The binder covered a stretch of β-sheet and the adjoining loops on the CRISPR-associated endoribonuclease Cas2 from Treponema. Every structure and binding outcome described here came from computational prediction, and none was measured.

Target sequence: MEKHWLIVYDIRDTKRLAKISKCVESYGWRVQKSVFESTASDETIGQLKSRLEKLMDIEEDFVLFFEVCERDFQKKQIFGKNIEKDDKITDEDFVIL

Starting minibinder, 63 residues: PGAFGSEDFYETLVEVARAARSERGRERFRAIEASEAFQRLSESAQALLRKIFERVLDRKAAQ

Predicted structure:
């Protein structure tokens, strides 16, 4: 069962950034410098989280995962500007690594 | 593929996460709230960013 994800990171080291960015690219597509979208199962996202834990410095870096419901995902760019049509975004499961 | 959120939202989100992990994070978050980029965001985007700030702050404090 695939879900829609928003993956946001801040990596403080250039070498780690290159490795982490490449790792995340195998699971999704870049929408901004440090932001990716993904369509993947919880199991697949779990694999990504495990790989990132081996690459990141948990004291300097962070990675956030947001599950986005199907309806909000289809309404791209609905969130962030003066858009009041849909105030809902799921935050059931996000992880700070 | 198109972005789920706006550039302002994503840039602000990164700043919020950085603030939450920093010393005096609440002071830095209040500065973010006063910025034009944050004020241009919808009420729901602002509420989400506040929730994210608190969750990042709480998880850091629990470590």
């Amino acid at each position: 069962m695939e879900k829609h994800w928003l993956i946001v990171y801040d990596i403080r080291d250039t070498k780690r950034l290159a490795k982490i960015s490449k790792c995340v690219e195998s699971y999704g597509w870049r929408v901004q410098k440090s932001v990716f979208e993904s369509t993947a199962s919880d199991e697949t996202i779990g694999q990504l989280k495990s790989r990132l834990e081996k690459l990141m410095d948990i004291e300097e870096d962070f990675v956030l995962f947001f599950e986005v419901c199907e309806r909000d995902f289809q309404k791209k760019q609905i969130f962030g500007k003066n858009i009041e049509k849909d105030d809902k975004i799921t935050d059931e499961d996000f992880v700070i690594l | 593929p198109g972005a789920f959120g706006s550039e302002d939202f994503y840039e602000t989100l990164v700043e919020v996460a950085r603030a939450a992990r920093s010393e005096r994070g609440r002071e830095r978050f209040r500065a973010i709230e006063a910025s034009e980029a944050f004020q241009r965001l919808s009420e729901s985007a602002q509420a989400l960013l506040r929730k994210i700030f608190e969750r990042v702050l709480d998880r850091k404090a629990a470590q």

Each variant was built on, and compared with, the best design so far, called the working design. All replacements were in the binder.

The first variant was p.Ala3Trp/p.Ala45Asn. Ala3, in the N-terminal loop, had a backbone hydrogen bond with target Gln77, while Ala45 in helix 4 grazed target Phe79. For this pair, predicted binding was much higher, and it became the working design. The binder shifted, setting Trp3 against target His4, Trp5, Trp29, Glu37, Ser38, Val68 and Phe73, with a backbone hydrogen bond to Glu37. Asn45 made no lasting contact, so burial of the large indole seemed the likelier cause, although neither replacement was tested alone.

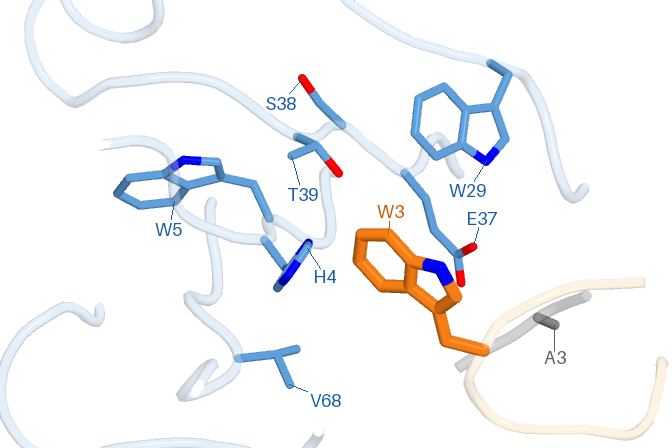
The p.Ala3Trp site, with the old side chain gray, the new one orange, and target residues including His4, Trp29 and Glu37 blue. Here and below, any dashes link polar atoms that lie close in one sampled model; the text counts only contacts that most of the models share.

In p.Phe4Arg/p.Lys51Tyr, the outgoing loop residue Phe4 had touched target Leu6 and Lys88, and Lys51 in helix 4 had formed a salt bridge with target Asp91. Predicted binding after these replacements was greatly reduced. No reliable complex emerged. Putting charge on a nonpolar patch, losing the salt bridge, or both could have been responsible.

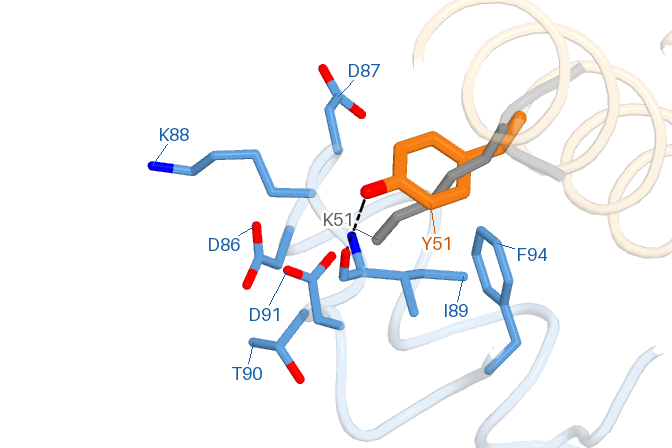
The p.Lys51Tyr site beside target Ile89, Asp91 and Phe94.

With p.Trp3Phe/p.Lys51Phe, the replacements fell on the broadly engaged tryptophan and the same salt-bridging lysine. Affinity was expected to decrease. Phe3 kept the backbone hydrogen bond but lay against only target His4 and Val68, while Phe51 met target Ile89. The smaller ring at position 3 and the missing charge pair were both plausible costs.

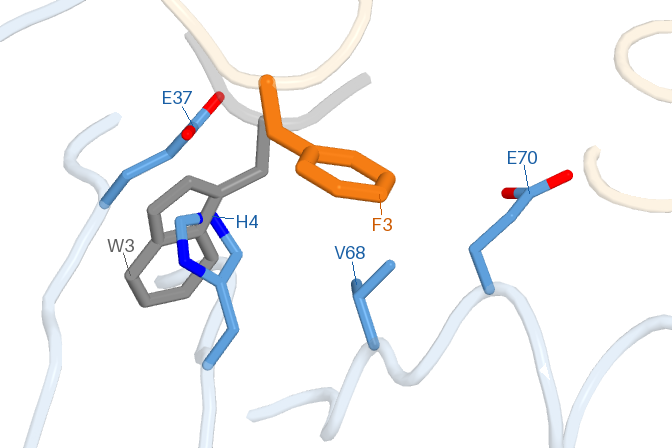
An overlay of p.Trp3Phe near target His4, Glu37 and Val68.

The p.Leu13Lys/p.Ala17Gln variant altered helix 1, where Leu13 had rested on target Leu6 and Val8, and Ala17 on target Phe62. Modelled recognition was far poorer. The binder could not be placed with confidence, probably because these hydrophobic strand residues offered nothing to repay stripping water from polar side chains.

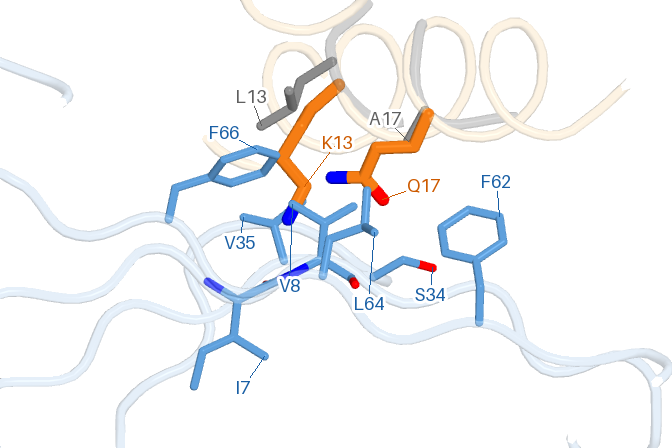
The p.Leu13Lys/p.Ala17Gln pair laid onto the earlier pose, near target Val8 and Phe62.

In helix 4, p.Arg55Leu/p.Val56Phe replaced an arginine that had paired with target Asp91, touched Phe94 and hydrogen-bonded to the Thr90 backbone, and a valine that had touched target Leu64. For this variant, predicted binding was lower. Leu55 met target Phe66, and Phe56 stayed on Leu64. The added ring found no new partner, and the packing apparently failed to offset the arginine's lost contacts.

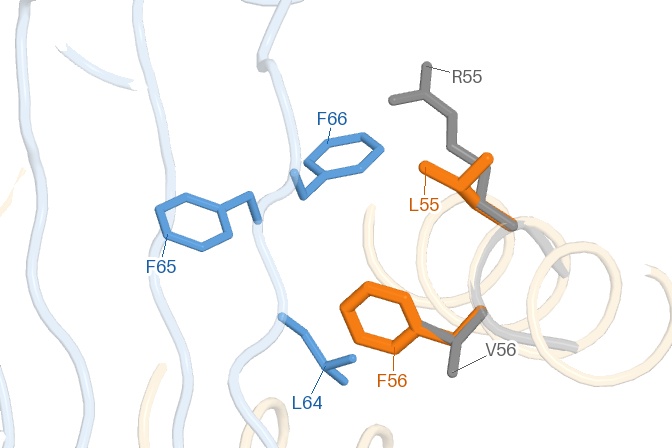
An overlay of p.Arg55Leu/p.Val56Phe beside target Leu64 and Phe66.

Next, p.Trp3Phe/p.Arg55Ile removed the indole from its site around target Glu37, and the arginine from target Thr90, Asp91 and Phe94. Computed binding afterwards was reduced. Phe3 retained the backbone hydrogen bond and touched target Phe73 and Lys76, while Ile55 kept only Phe94. Phenylalanine again covered less surface than tryptophan, though its share of the loss could not be separated.

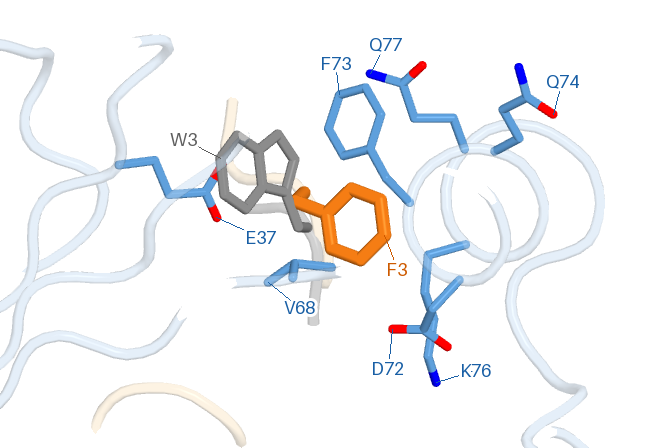
The p.Trp3Phe site with target Glu37, Phe73 and Lys76.

The same two residues, with the same contacts, were exchanged in p.Trp3Tyr/p.Arg55Trp. Affinity was predicted to fall. Tyr3 held the backbone hydrogen bond but leaned only on target Phe73, and Trp55 lay against target Phe66, Asp91 and Phe94. Extra aromatic surface at position 55 seemingly could not make up for a less filled site at position 3 and the lost salt bridge.

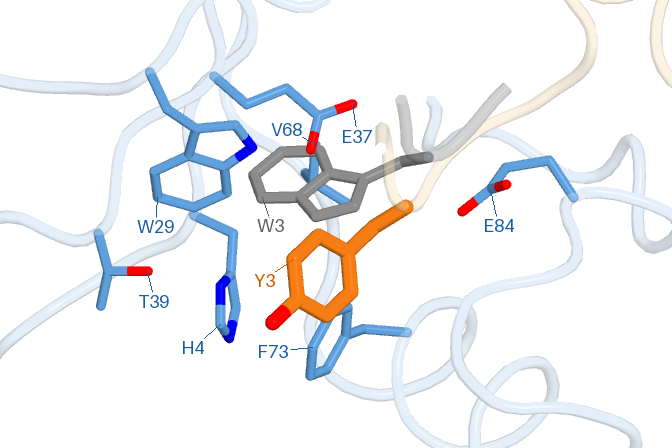
The p.Trp3Tyr site with target His4, Glu37 and Phe73.

In p.Ala17Glu/p.Ile52Arg, the original residues had faced target Phe62 from helix 1 and target Phe66 from helix 4. Predicted recognition was much poorer. No dependable pose was found, suggesting that this aromatic surface tolerated charge badly at one or both positions.

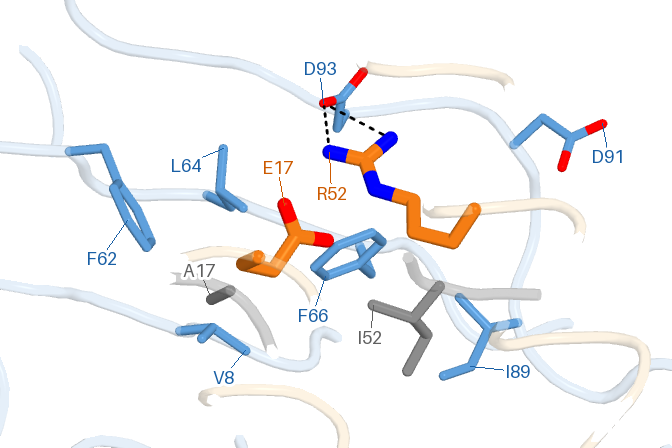
The p.Ala17Glu/p.Ile52Arg sites with target Phe62, Leu64 and Phe66.

The p.Leu13Asp/p.Ala17Val variant returned to the helix 1 residues covering target Leu6, Val8 and Phe62. For this combination, modelled binding was far lower, with no trustworthy placement of the binder. Valine preserved the nonpolar character of its site, so a buried carboxylate at position 13 was the stronger suspect.

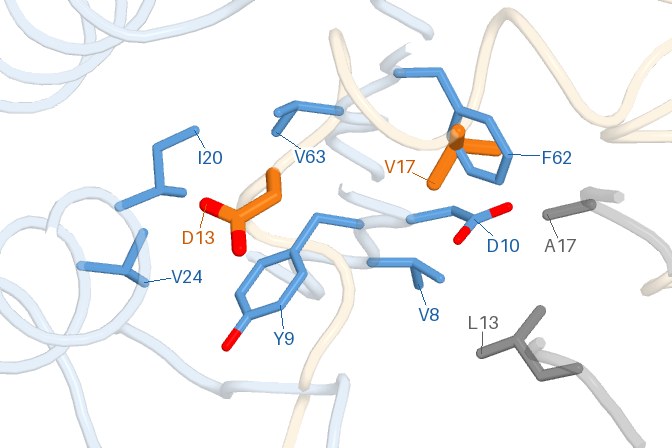
The p.Leu13Asp/p.Ala17Val pair laid onto the earlier pose, near target Val8 and Phe62.

With p.Phe4Asp/p.Ala17Gly, the affected contacts were those of Phe4 with target Leu6 and Lys88, and of Ala17 with target Phe62. Predicted binding after the exchange was sharply reduced, and the pose was uncertain. Both replacements removed hydrophobic surface, and glycine may also have loosened helix 1.

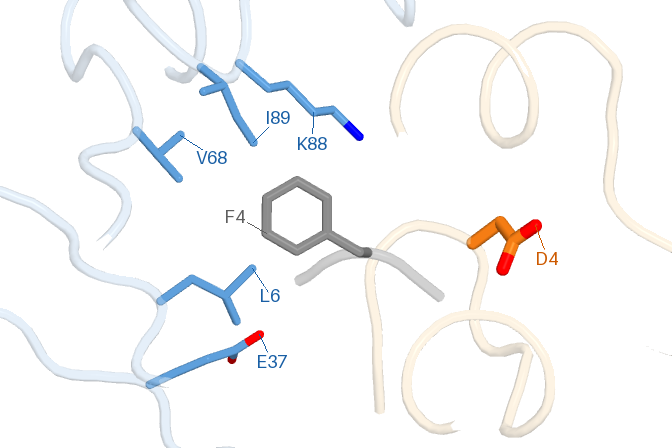
The p.Phe4Asp replacement laid onto the earlier pose, near target Leu6, Val68 and Lys88.

In p.Glu11Arg/p.Arg59Tyr, Glu11 of helix 1 had only brushed target Gln32, and Arg59 of helix 4 had rested on target Ile96. Affinity was expected to increase, and both replacements entered the working design. Arg11 settled against target Gln32, while Tyr59 touched target Val95 and Leu97 and hydrogen-bonded to the Val95 backbone. Arginine's longer reach and tyrosine's fit to the target's nonpolar C-terminus could each have helped.

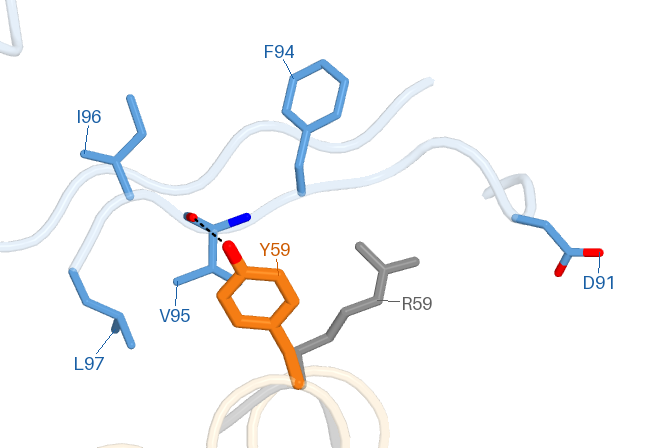
The p.Arg59Tyr site with target Val95, Ile96 and Leu97.

The p.Phe4Gln/p.Leu48Met variant changed Phe4, by then against target Leu6, Val68 and Lys88, and Leu48 of helix 4, against target Lys88 and Ile89. Computed recognition was far poorer, and no convincing complex formed. Since methionine was a fairly conservative replacement, loss of the ring at position 4 seemed the likelier cause.

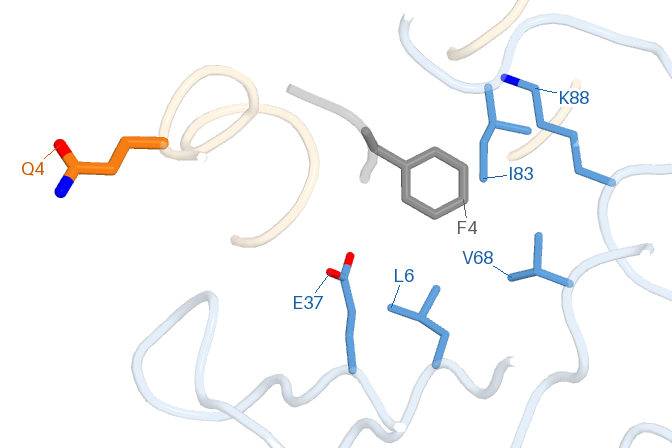
The p.Phe4Gln replacement laid onto the earlier pose, near target Leu6, Val68 and Ile83.

Before p.Ala17Val/p.Arg55Ile, Ala17 touched target Phe62, while Arg55 bonded to the target's Thr90 backbone and now paired with its Asp93. For these replacements, predicted binding was much higher, and both were carried forward. Val17 reached target Val8 as well as Phe62, and Ile55 sat on target Phe94. Elsewhere, binder Trp3 gained a backbone hydrogen bond with target Ile83. Closer hydrophobic packing probably outweighed the lost polar bonds. Each replacement had appeared in a poorer variant, where its companion, p.Leu13Asp or p.Trp3Phe, or the different background may have decided the result.

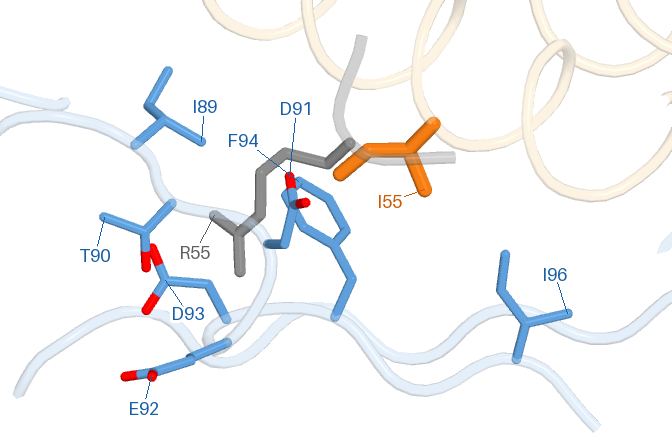
The p.Arg55Ile site with target Thr90, Asp93 and Phe94.

In p.Phe4Glu/p.Tyr59Asn, Phe4 had contacted target Leu6, Val68 and Ile83, and Tyr59 had contacted target Phe62, Ile96 and the Leu97 backbone. Modelled binding afterwards was greatly reduced. Glu4 found no stable partner, Asn59 scarcely reached target Ile96, and the binder moved, taking Trp3 off target His4 and Trp5. The two rings had probably helped secure separate parts of the interface.

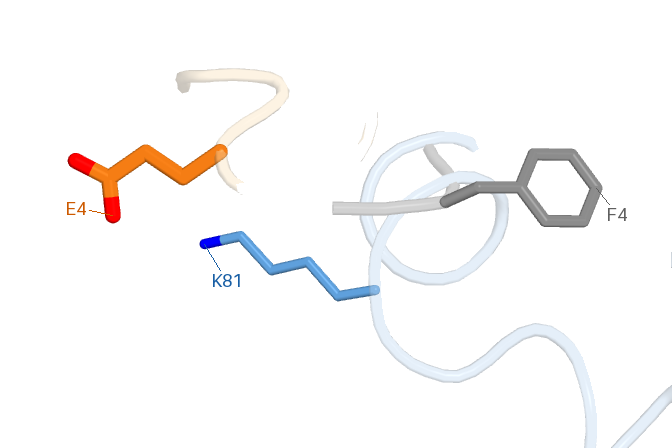
An overlay of p.Phe4Glu with target Lys81.

The p.Leu13Phe/p.Val14Tyr variant changed neighbours in helix 1: Leu13 had covered target Leu6, Val8 and Val35, while Val14 had skimmed target Lys33 and Val35. Affinity was predicted to drop steeply. Phe13 added target Phe66 and Tyr14 met target Val8 and Ser34, but the pose changed and Trp3 lost target Val68, Lys76 and its bond to Ile83. The added bulk may have levered the binder out of position.

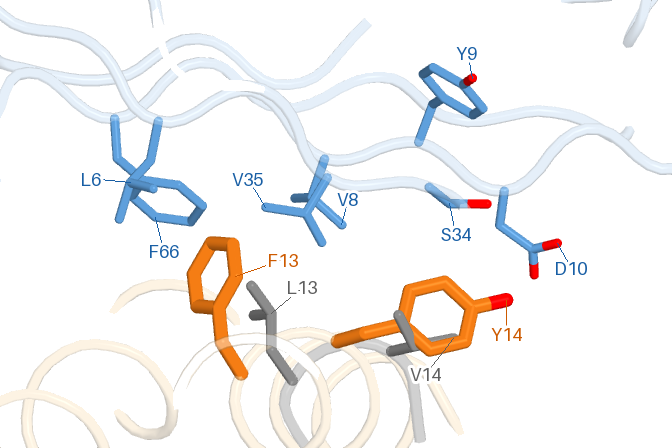
The p.Leu13Phe/p.Val14Tyr sites with target Val8, Ser34 and Phe66.

In p.Gly5Tyr/p.Ile52Val, the loop glycine had lightly touched target Asn82, and Ile52 had rested on target Phe94. Predicted recognition was much poorer. Val52 touched target Phe66 and Phe94, while Tyr5 took up target Leu6 and Val68. The binder shifted, and Trp3 lost target His4, Trp5 and its bond to Glu37. Tyrosine may have rearranged the loop by competing for the patch used by Phe4.

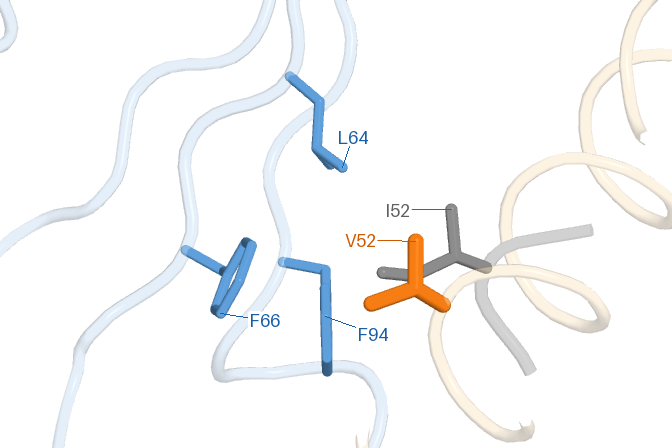
The p.Ile52Val site with target Leu64, Phe66 and Phe94.

The p.Ile52Gln/p.Ile55Phe variant replaced two isoleucines that had shared target Phe94. For this pair, computed binding was far lower. Gln52 lay on target Phe66, Phe55 remained on Phe94, and the binder's distant N-terminal loop lost contacts with target Ile83. An amide on an aromatic surface may have been costly, but the contacts did not fully explain so large a loss.

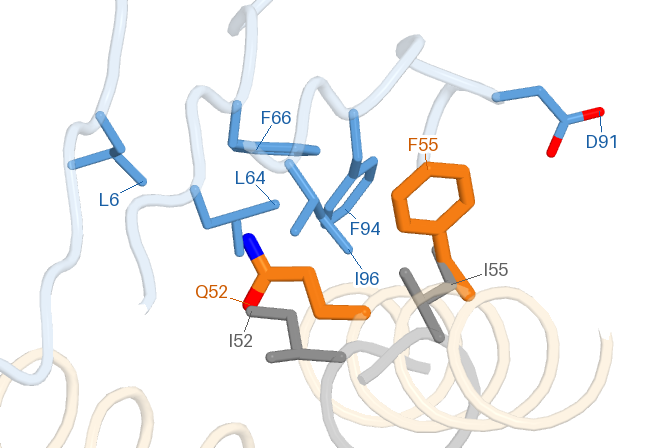
The p.Ile52Gln/p.Ile55Phe sites with target Phe66, Phe94 and Ile96.

The best design overall was p.Ala3Trp/p.Glu11Arg/p.Ala17Val/p.Ala45Asn/p.Arg55Ile/p.Arg59Tyr, which had a confidently modelled interface and was predicted to bind far better than the start.

Final sequence: PGWFGSEDFYRTLVEVVRAARSERGRERFRAIEASEAFQRLSESNQALLRKIFEIVLDYKAAQ

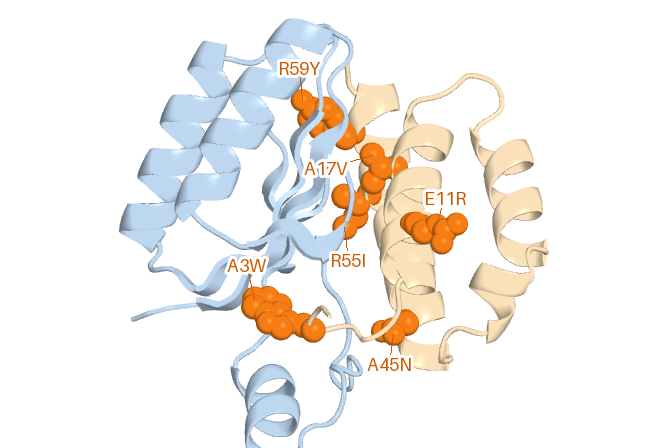
The final complex, with Cas2 pale blue, the binder pale orange, and side chains that differ from the start as orange spheres.

The predictions favored an aromatic anchor in the binder's N-terminal loop, with tryptophan at position 3 among target His4, Glu37, Val68 and Phe73, and phenylalanine at position 4 over target Leu6. On helix 1 they favored moderate aliphatic side chains, Leu13 and Val17, across target Leu6, Val8 and Phe62. On helix 4 they favored Ile52 and Ile55 against target Phe94, Tyr59 at the target's C-terminus, and Lys51 paired with target Asp91. Because replacements always came in pairs, these individual preferences remained inferences. The changes to avoid, by the same predictions, were smaller rings at position 3, charged or polar side chains at positions 4, 13, 17 and 52, and bulky aromatics at position 5 or at 13 and 14 together.